The binder covers a patch of a bacterial DUF1801 domain-containing protein where helices present leucine, tyrosine and tryptophan among acidic side chains, beside a loop carrying isoleucine and phenylalanine. All structures and binding effects here are computed, not measured.

Target sequence: MQWEAITLEALYDKILAAEEQMQGELWRFWQLIQIFPEKWQQTPYGKHGGGFWVVAVVGKNIIWYNDIEEGFNLSSYEQYGSFRDYWCNQDELAEPVQALLTEIKMGGGGFGQAGPPQNMYA

Starting minibinder, 65 residues: MRVVMAKTEEKVKEKAEKVSESLGGDVKIVEFLMKENGEEKYVAMILEKDIDPEIQAALVGLKIN

Structure prediction before any mutation:
């Protein structure tokens, strides 16, 4: 199997194509969360290509490109510069960007929704 | 802001022009060189003129090492 890590030039071409699909709030969100791509370490799959390109960081979330499976993915990380959760989604960039925006608008998804204390005497 | 990159000045200008056309030609283009792995690469940032000037200035300040 002949595999080569994606070049930064080719990564930007994929980002540009995905940006054509972003409008309004999604476009503005992407503009706020993006970083200049950085290679982060991921074991074991990232070793062969010197890591995976991370294109966005929001809190403990990253959006990164899996250049083995050719798709953008959303993962969490514990220490800046590396991550463990390996995903094989073949999504274009707009998909994980929308997923993260949706999660944030729903109160983080991981934040429990607390209502007023319920009174059992009703 | 959109970013294009290529190994030659001619190629990056071609990519930037295509982006400019897709945005209706009302853009500002900032070109520069960067090094990655000891290799020079040409970068162009394509900025929409309709964007808030403060946001535009912040985006142009993005770091490229």
């Amino acid at each position: 199997m002949q595999w080569e890590a994606i070049t930064l030039e080719a990564l930007y071409d994929k980002i540009l194509a995905a940006e054509e699909q972003m409008q309004g709030e999604l476009w503005r969100f992407w503009q706020l969360i993006q970083i200049f791509p950085e290679k982060w370490q991921q074991t074991p799959y990232g070793k062969h290509g010197g890591g995976f390109w991370v294109v966005a960081v929001v809190g403990k979330n990253i959006i990164w490109y899996n250049d083995i499976e050719e798709g953008f993915n959303l993962s969490s990380y514990e220490q800046y510069g590396s991550f463990r959760d390996y995903w094989c989604n073949q999504d274009e960039l707009a998909e994980p960007v929308q997923a993260l925006l949706t999660e944030i608008k729903m109160g983080g998804g991981g934040f429990g929704q607390a209502g007023p204390p319920q009174n059992m005497y009703a | 802001m959109r970013v294009v990159m290529a190994k030659t000045e001619e190629k990056v200008k071609e990519k930037a022009e295509k982006v400019s056309e897709s945005l209706g030609g009302d853009v500002k283009i900032v070109e520069f060189l960067m090094k990655e792995n000891g290799e020079e690469k040409y970068v162009a940032m394509i900025l929409e003129k309709d964007i808030d000037p403060e946001i535009q200035a912040a985006l142009v300040g993005l770091k490229i090492n």

On the binder's first strand, R2 lies against target L16 and W27, V3 against Y12, and M5 against L8, E9 and Y12. Binder V19 and M34 meet target L16 and F36 respectively, while binder K15 and K41 form salt bridges with target D13 and E9. Each mutant is built on the running best, and its swaps are dropped unless it takes over that role.

## Mutant 1: R2M and V3M

Methionines replace two first-strand residues: R2, which touches target L16 and W27, and V3, which touches target Y12. The pair is predicted to impair binding severely. The binder can no longer be placed reliably, so there are no new contacts to explain the loss.

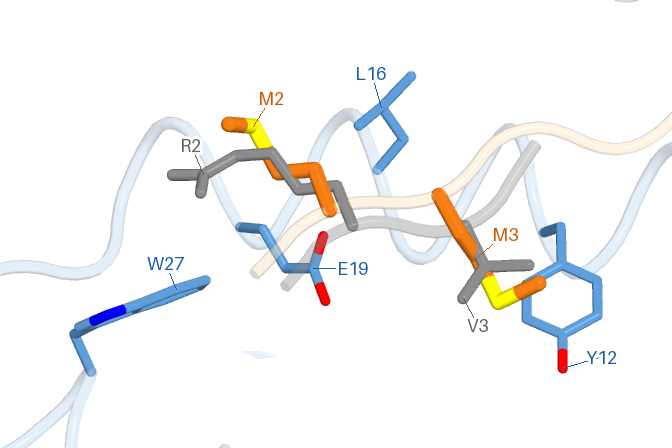
R2M and V3M overlaid on the earlier pose, with old side chains gray, new ones orange, and target Y12, L16, E19 and W27 blue. Here and below, any dashes link polar atoms that lie close in one sampled model; some don't hold up in repeat predictions, and the text doesn't count them.

## Mutant 2: K35E and L59K

Binder K35, on the second strand, has no lasting contact with the target, and L59, on the second helix, only grazes target Q31. These swaps are predicted to boost binding greatly, and the mutant becomes the running best.

Neither new side chain holds a steady contact, but binder M5 now reaches target F36, and binder V60 settles against target Q34 and I35. The benefit may be indirect, through better seating against the target loop, and neither swap can be credited alone.

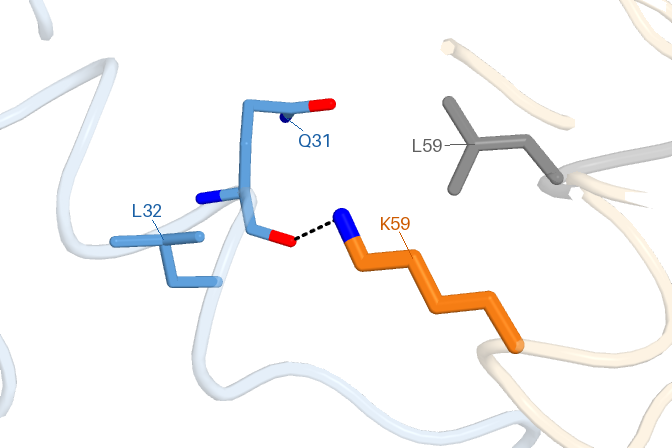
L59K near target Q31 and L32, with the old binder overlaid on the new pose.

## Mutant 3: M1R and L62Y

Both positions are in binder loops: M1 makes a backbone hydrogen bond to target Q31, and L62 rests on target F36. The result is computed to be highly unfavorable. R1 keeps the backbone bond and adds packing and a hydrogen bond with target Q34, while Y62 still meets F36. These contacts do not explain the loss.

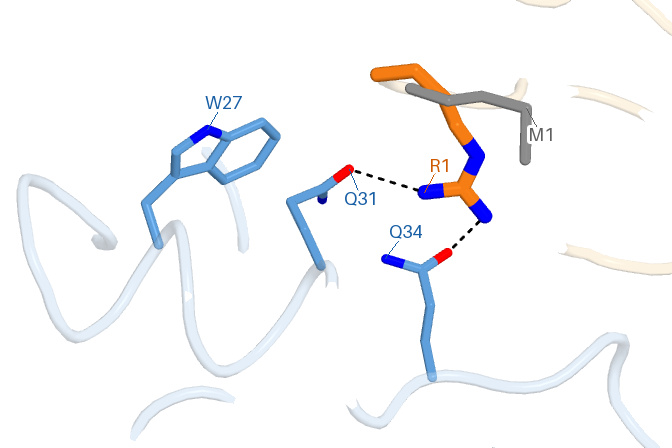
M1R beside target W27, Q31 and Q34.

## Mutant 4: V60D and G61L

V60, on the binder's second helix, nestles against target Q34 and I35 and shares a backbone-to-backbone hydrogen bond with F36. The adjoining loop residue, G61, brushes target F36. Replacing both is predicted to diminish binding sharply.

Neither new residue engages the target, and binder L62 loses F36 too. Aspartate is probably costly to strip of water beside a nonpolar side chain, and leucine may not allow a backbone turn that glycine does.

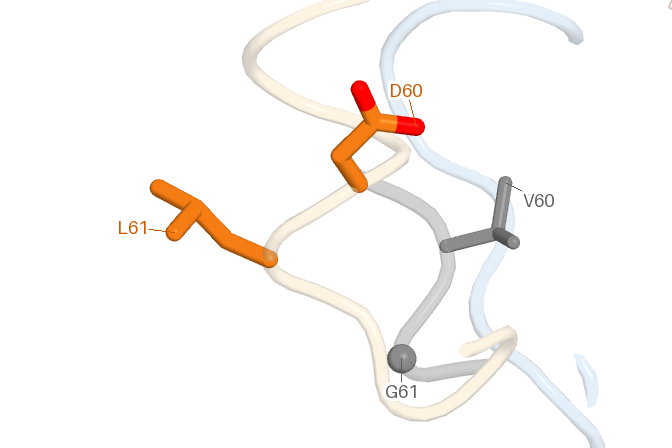
V60D and G61L, with the old binder overlaid on the new pose and no target residue near enough to draw.

## Mutant 5: V60L and L62T

Here the swaps remove V60, which sits on target Q34 and I35, and L62, which sits on target F36. Together they are predicted to impair binding greatly. L60 touches F36 but lacks valine's packing partners and backbone bond, T62 makes no steady contact, and binder M5 loses F36. Leucine branches farther from the backbone than valine and may fit poorly, while threonine offers the aromatic ring less nonpolar surface.

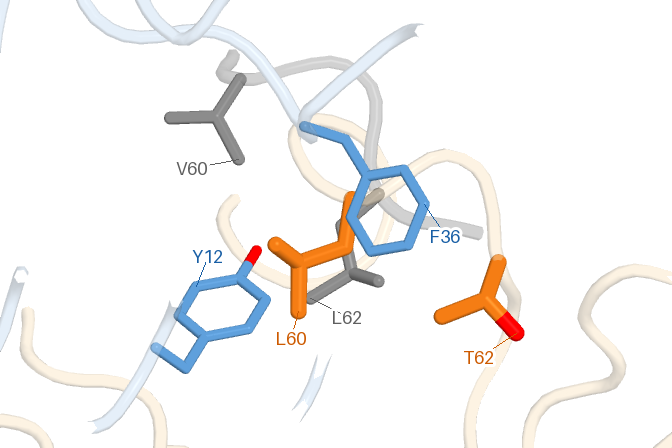
V60L and L62T near target Y12 and F36, with the old binder overlaid on the new pose.

## Mutant 6: V3S and L62E

Binder V3 and L62 each lean on a target ring, Y12 and F36 respectively. Making both polar is computed to be strongly unfavorable.

S3 still touches Y12, but E62 leaves F36. Binder F32 and M45 take over from M5 and M34 on that ring, binder V60 loses target Q34, and binder E36 comes close to target E9. Disturbed packing and repulsion between those glutamates are plausible causes.

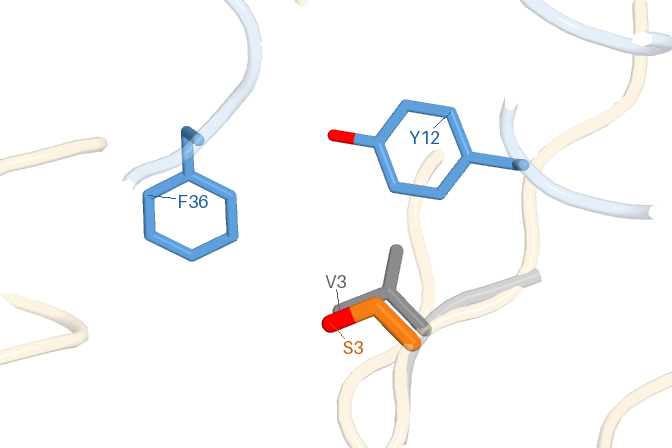
V3S with target Y12 and F36.

## Mutant 7: R2N and M34K

Binder R2 lies along target L16 and W27, and second-strand M34 contacts target F36. This combination is predicted to diminish binding heavily, and no dependable bound arrangement emerges. Asparagine may be too short to replace arginine's packing, and lysine would bring a charge to a nonpolar contact.

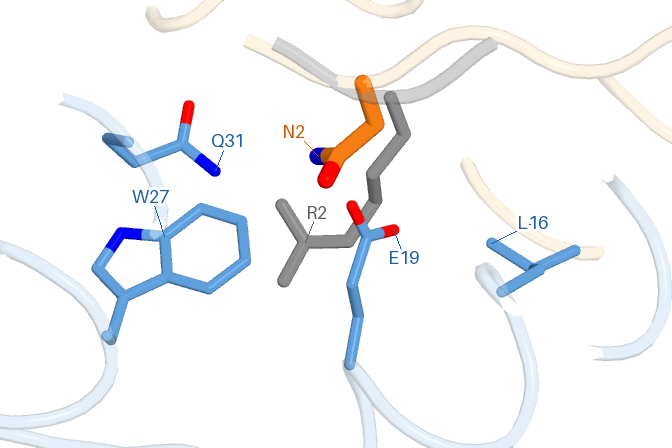
R2N overlaid on the earlier pose, near target L16, E19, W27 and Q31.

## Mutant 8: R2F and L62Y

Aromatic rings replace R2, the partner of target L16 and W27, and L62, a partner of target F36. The change is computed to be very unfavorable. The binder's placement becomes uncertain, so it is only a guess that rigid rings fit these sites less well than flexible chains.

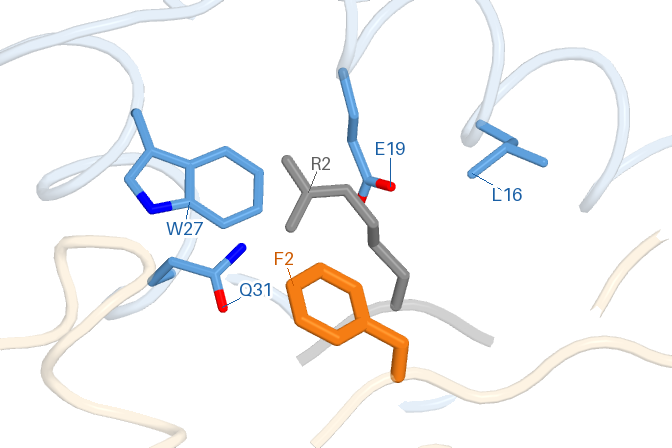
R2F overlaid on the earlier pose, with target L16, E19, W27 and Q31.

## Mutant 9: K7A and L62F

Binder loop residues K7 and L62 rest against target E9 and F36 respectively. Swapping them is predicted to impair binding by a wide margin.

A7 only skims E9, while F62 stays on F36. Binder K15 gains a salt bridge to E9, but K41 stops packing there, and binder M5 and V60 lose target F36 and I35 respectively. Either the missing lysine or the bulkier ring could be unsettling the interface.

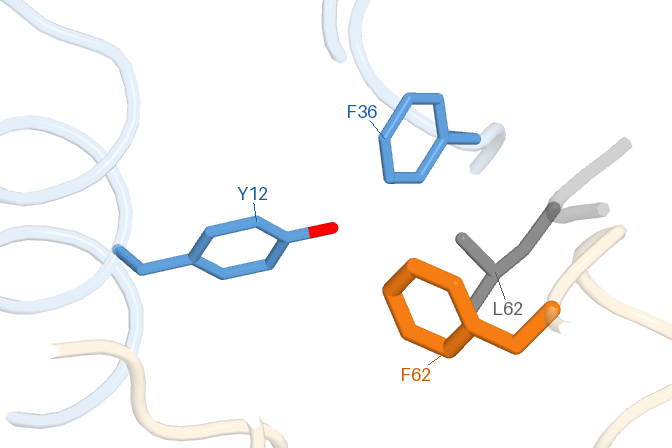
L62F beside target Y12 and F36.

## Mutant 10: M1F and G61N

Binder M1 has its backbone bond to target Q31, and G61 lightly touches target F36. The mutant is computed to be far less favorable than the running best.

F1 makes backbone bonds to target Q31 and Q34, and N61 has no steady partner. The binder shifts, with M5 and M34 leaving target F36 and V60 leaving target Q34. The lost packing probably outweighs the added hydrogen bond.

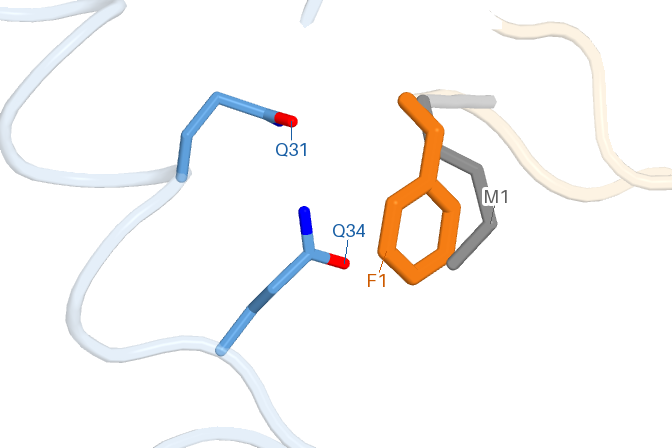
M1F with target Q31 and Q34.

## Mutant 11: E17K and V60I

E17, on the binder's first helix, has no stable target contact, whereas V60 meets target Q34 and I35 and bonds to the backbone of F36. This pair is predicted to improve binding, and both swaps join the running best.

I60 keeps all of valine's contacts and also packs against F36, while K17 has no steady partner. Isoleucine retains valine's branch at the beta carbon and adds a carbon, which plausibly extends an existing fit. K17 might also help through longer-range attraction to the acidic patch, and the two effects cannot be separated.

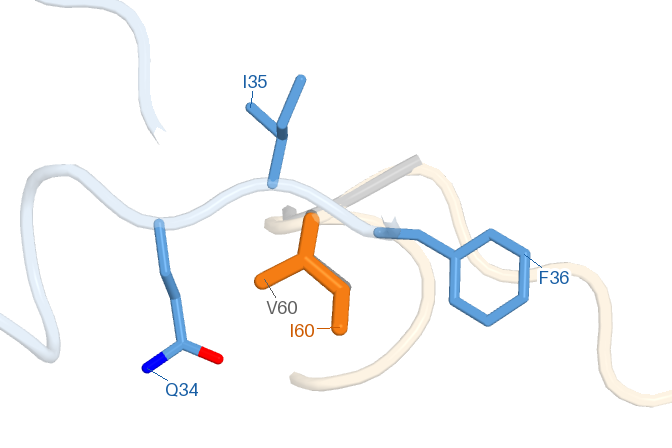
V60I against target Q34, I35 and F36.

## Mutant 12: V19L and E36P

In the running best, first-helix V19 touches target L16, and second-strand E36 lies against target L8 and W53. The swaps are predicted to diminish binding greatly.

L19 only grazes L16, and P36 has no lasting contact. Binder V4 picks up L16, but binder K41 loses its packing with target E9 and I60 its backbone bond to target F36. Proline may distort the strand, or the larger leucine may nudge the binder out of register.

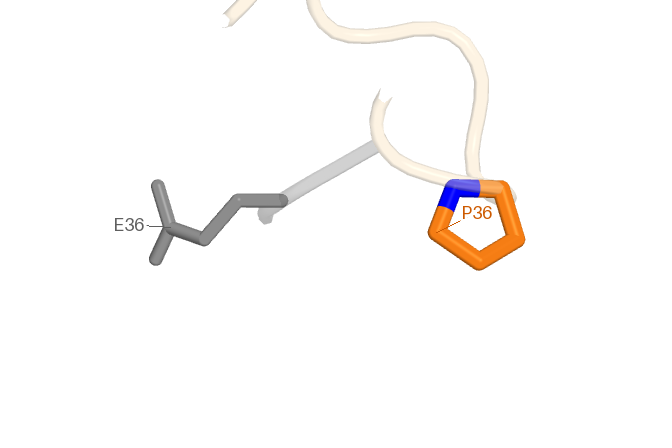
E36P, with the old binder overlaid on the new pose and no target residue within drawing range.

## Mutant 13: K15Y and I60M

Binder K15 pairs with target D13, and I60 spans target Q34, I35 and F36. Their replacement is computed to be strongly unfavorable, leaving no trustworthy model of the complex. Tyrosine cannot form the salt bridge and methionine lacks isoleucine's branch, so either could contribute.

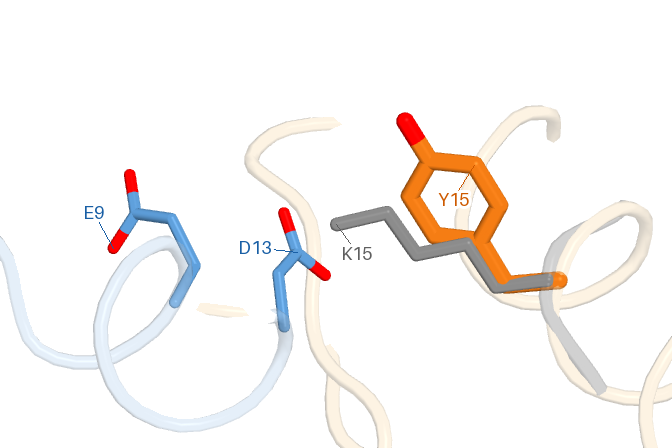
K15Y overlaid on the earlier pose, near target E9 and D13.

## Mutant 14: M5E and I60Y

Binder M5 tucks against target L8, E9 and Y12, while I60 holds the target loop from Q34 to F36. This mutant is predicted to impair binding severely, and its position on the target is unresolved. Glutamate would probably repel target E9, and tyrosine may be too bulky for the loop site.

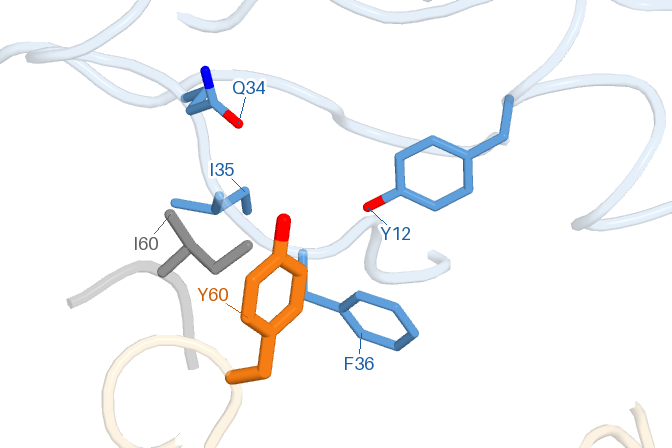
I60Y overlaid on the earlier pose, with target Y12, Q34, I35 and F36.

## Mutant 15: M5N and E36V

Both binder residues contact target L8, with M5 also reaching E9 and Y12, and E36 reaching W53. Shortening them is computed to be highly unfavorable. No reliable pose is available to show why, though both sites may need a longer side chain.

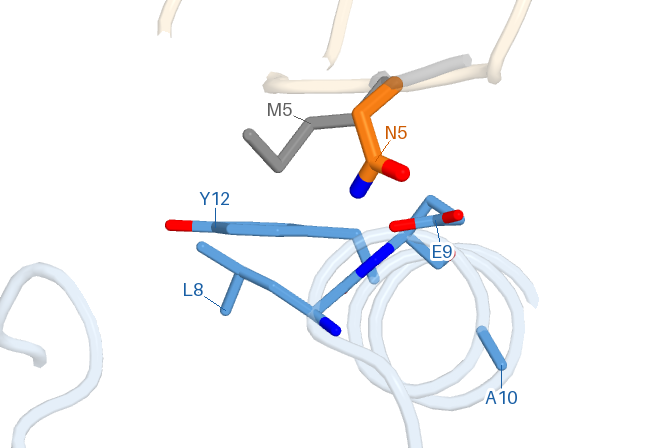
M5N overlaid on the earlier pose, near target L8, E9, A10 and Y12.

## Mutant 16: K59L and I60M

In the running best, K59 donates a hydrogen bond to the backbone of target Q31, and I60 covers target Q34, I35 and F36. Changing both is predicted to diminish binding sharply.

Leucine's side chain cannot make that bond and finds no other steady contact. M60 keeps I35, F36 and the backbone bond but loses Q34. The missing polar link, the unbranched side chain or both may be responsible.

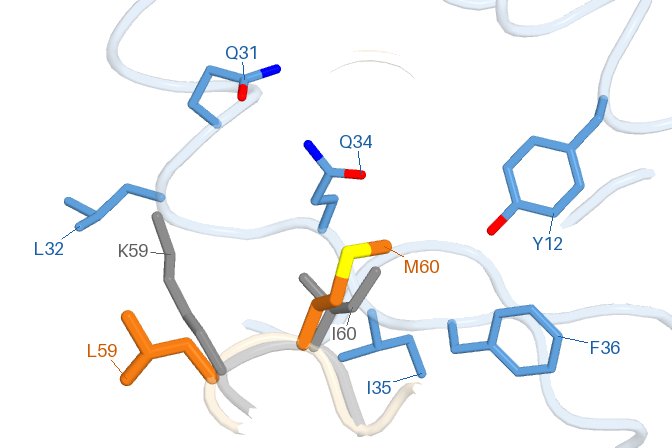
I60M and K59L with target Y12, Q31, L32, Q34, I35 and F36.

## The final design and what the target wants

The overall best is mutant 11, which carries E17K, K35E, L59K and V60I. Together these are predicted to improve binding greatly over the start, with a confidently modelled interface.

Final sequence: MRVVMAKTEEKVKEKAKKVSESLGGDVKIVEFLMEENGEEKYVAMILEKDIDPEIQAAKIGLKIN

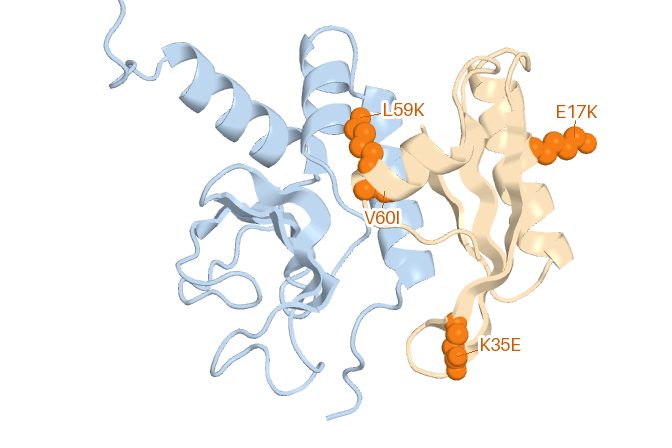
The final complex, with the target pale blue, the binder pale orange and the side chains that differ from the start as orange spheres.

The predictions favor close nonpolar packing on the target loop from Q34 to F36. Binder position 60 appears to want a beta-branched hydrophobic residue, isoleucine in the best design, with its backbone bonded to target F36. Around it, the favored binder keeps G61, places M34 and L62 on the F36 ring, and links K59 to the backbone of target Q31.

Along the target helices, the predictions favor long side chains at binder R2, M5 and E36, compact valines at 3 and 19, and lysines at 15 and 41 facing target D13 and E9.

They disfavor charged, aromatic, unbranched or leucine replacements at binder 60, polar or aromatic ones at 62, and polar ones at 5. Extra hydrogen bonds at position 1 do not rescue the mutants that carry them. Because every mutant pairs two swaps, these preferences for single positions remain inferences.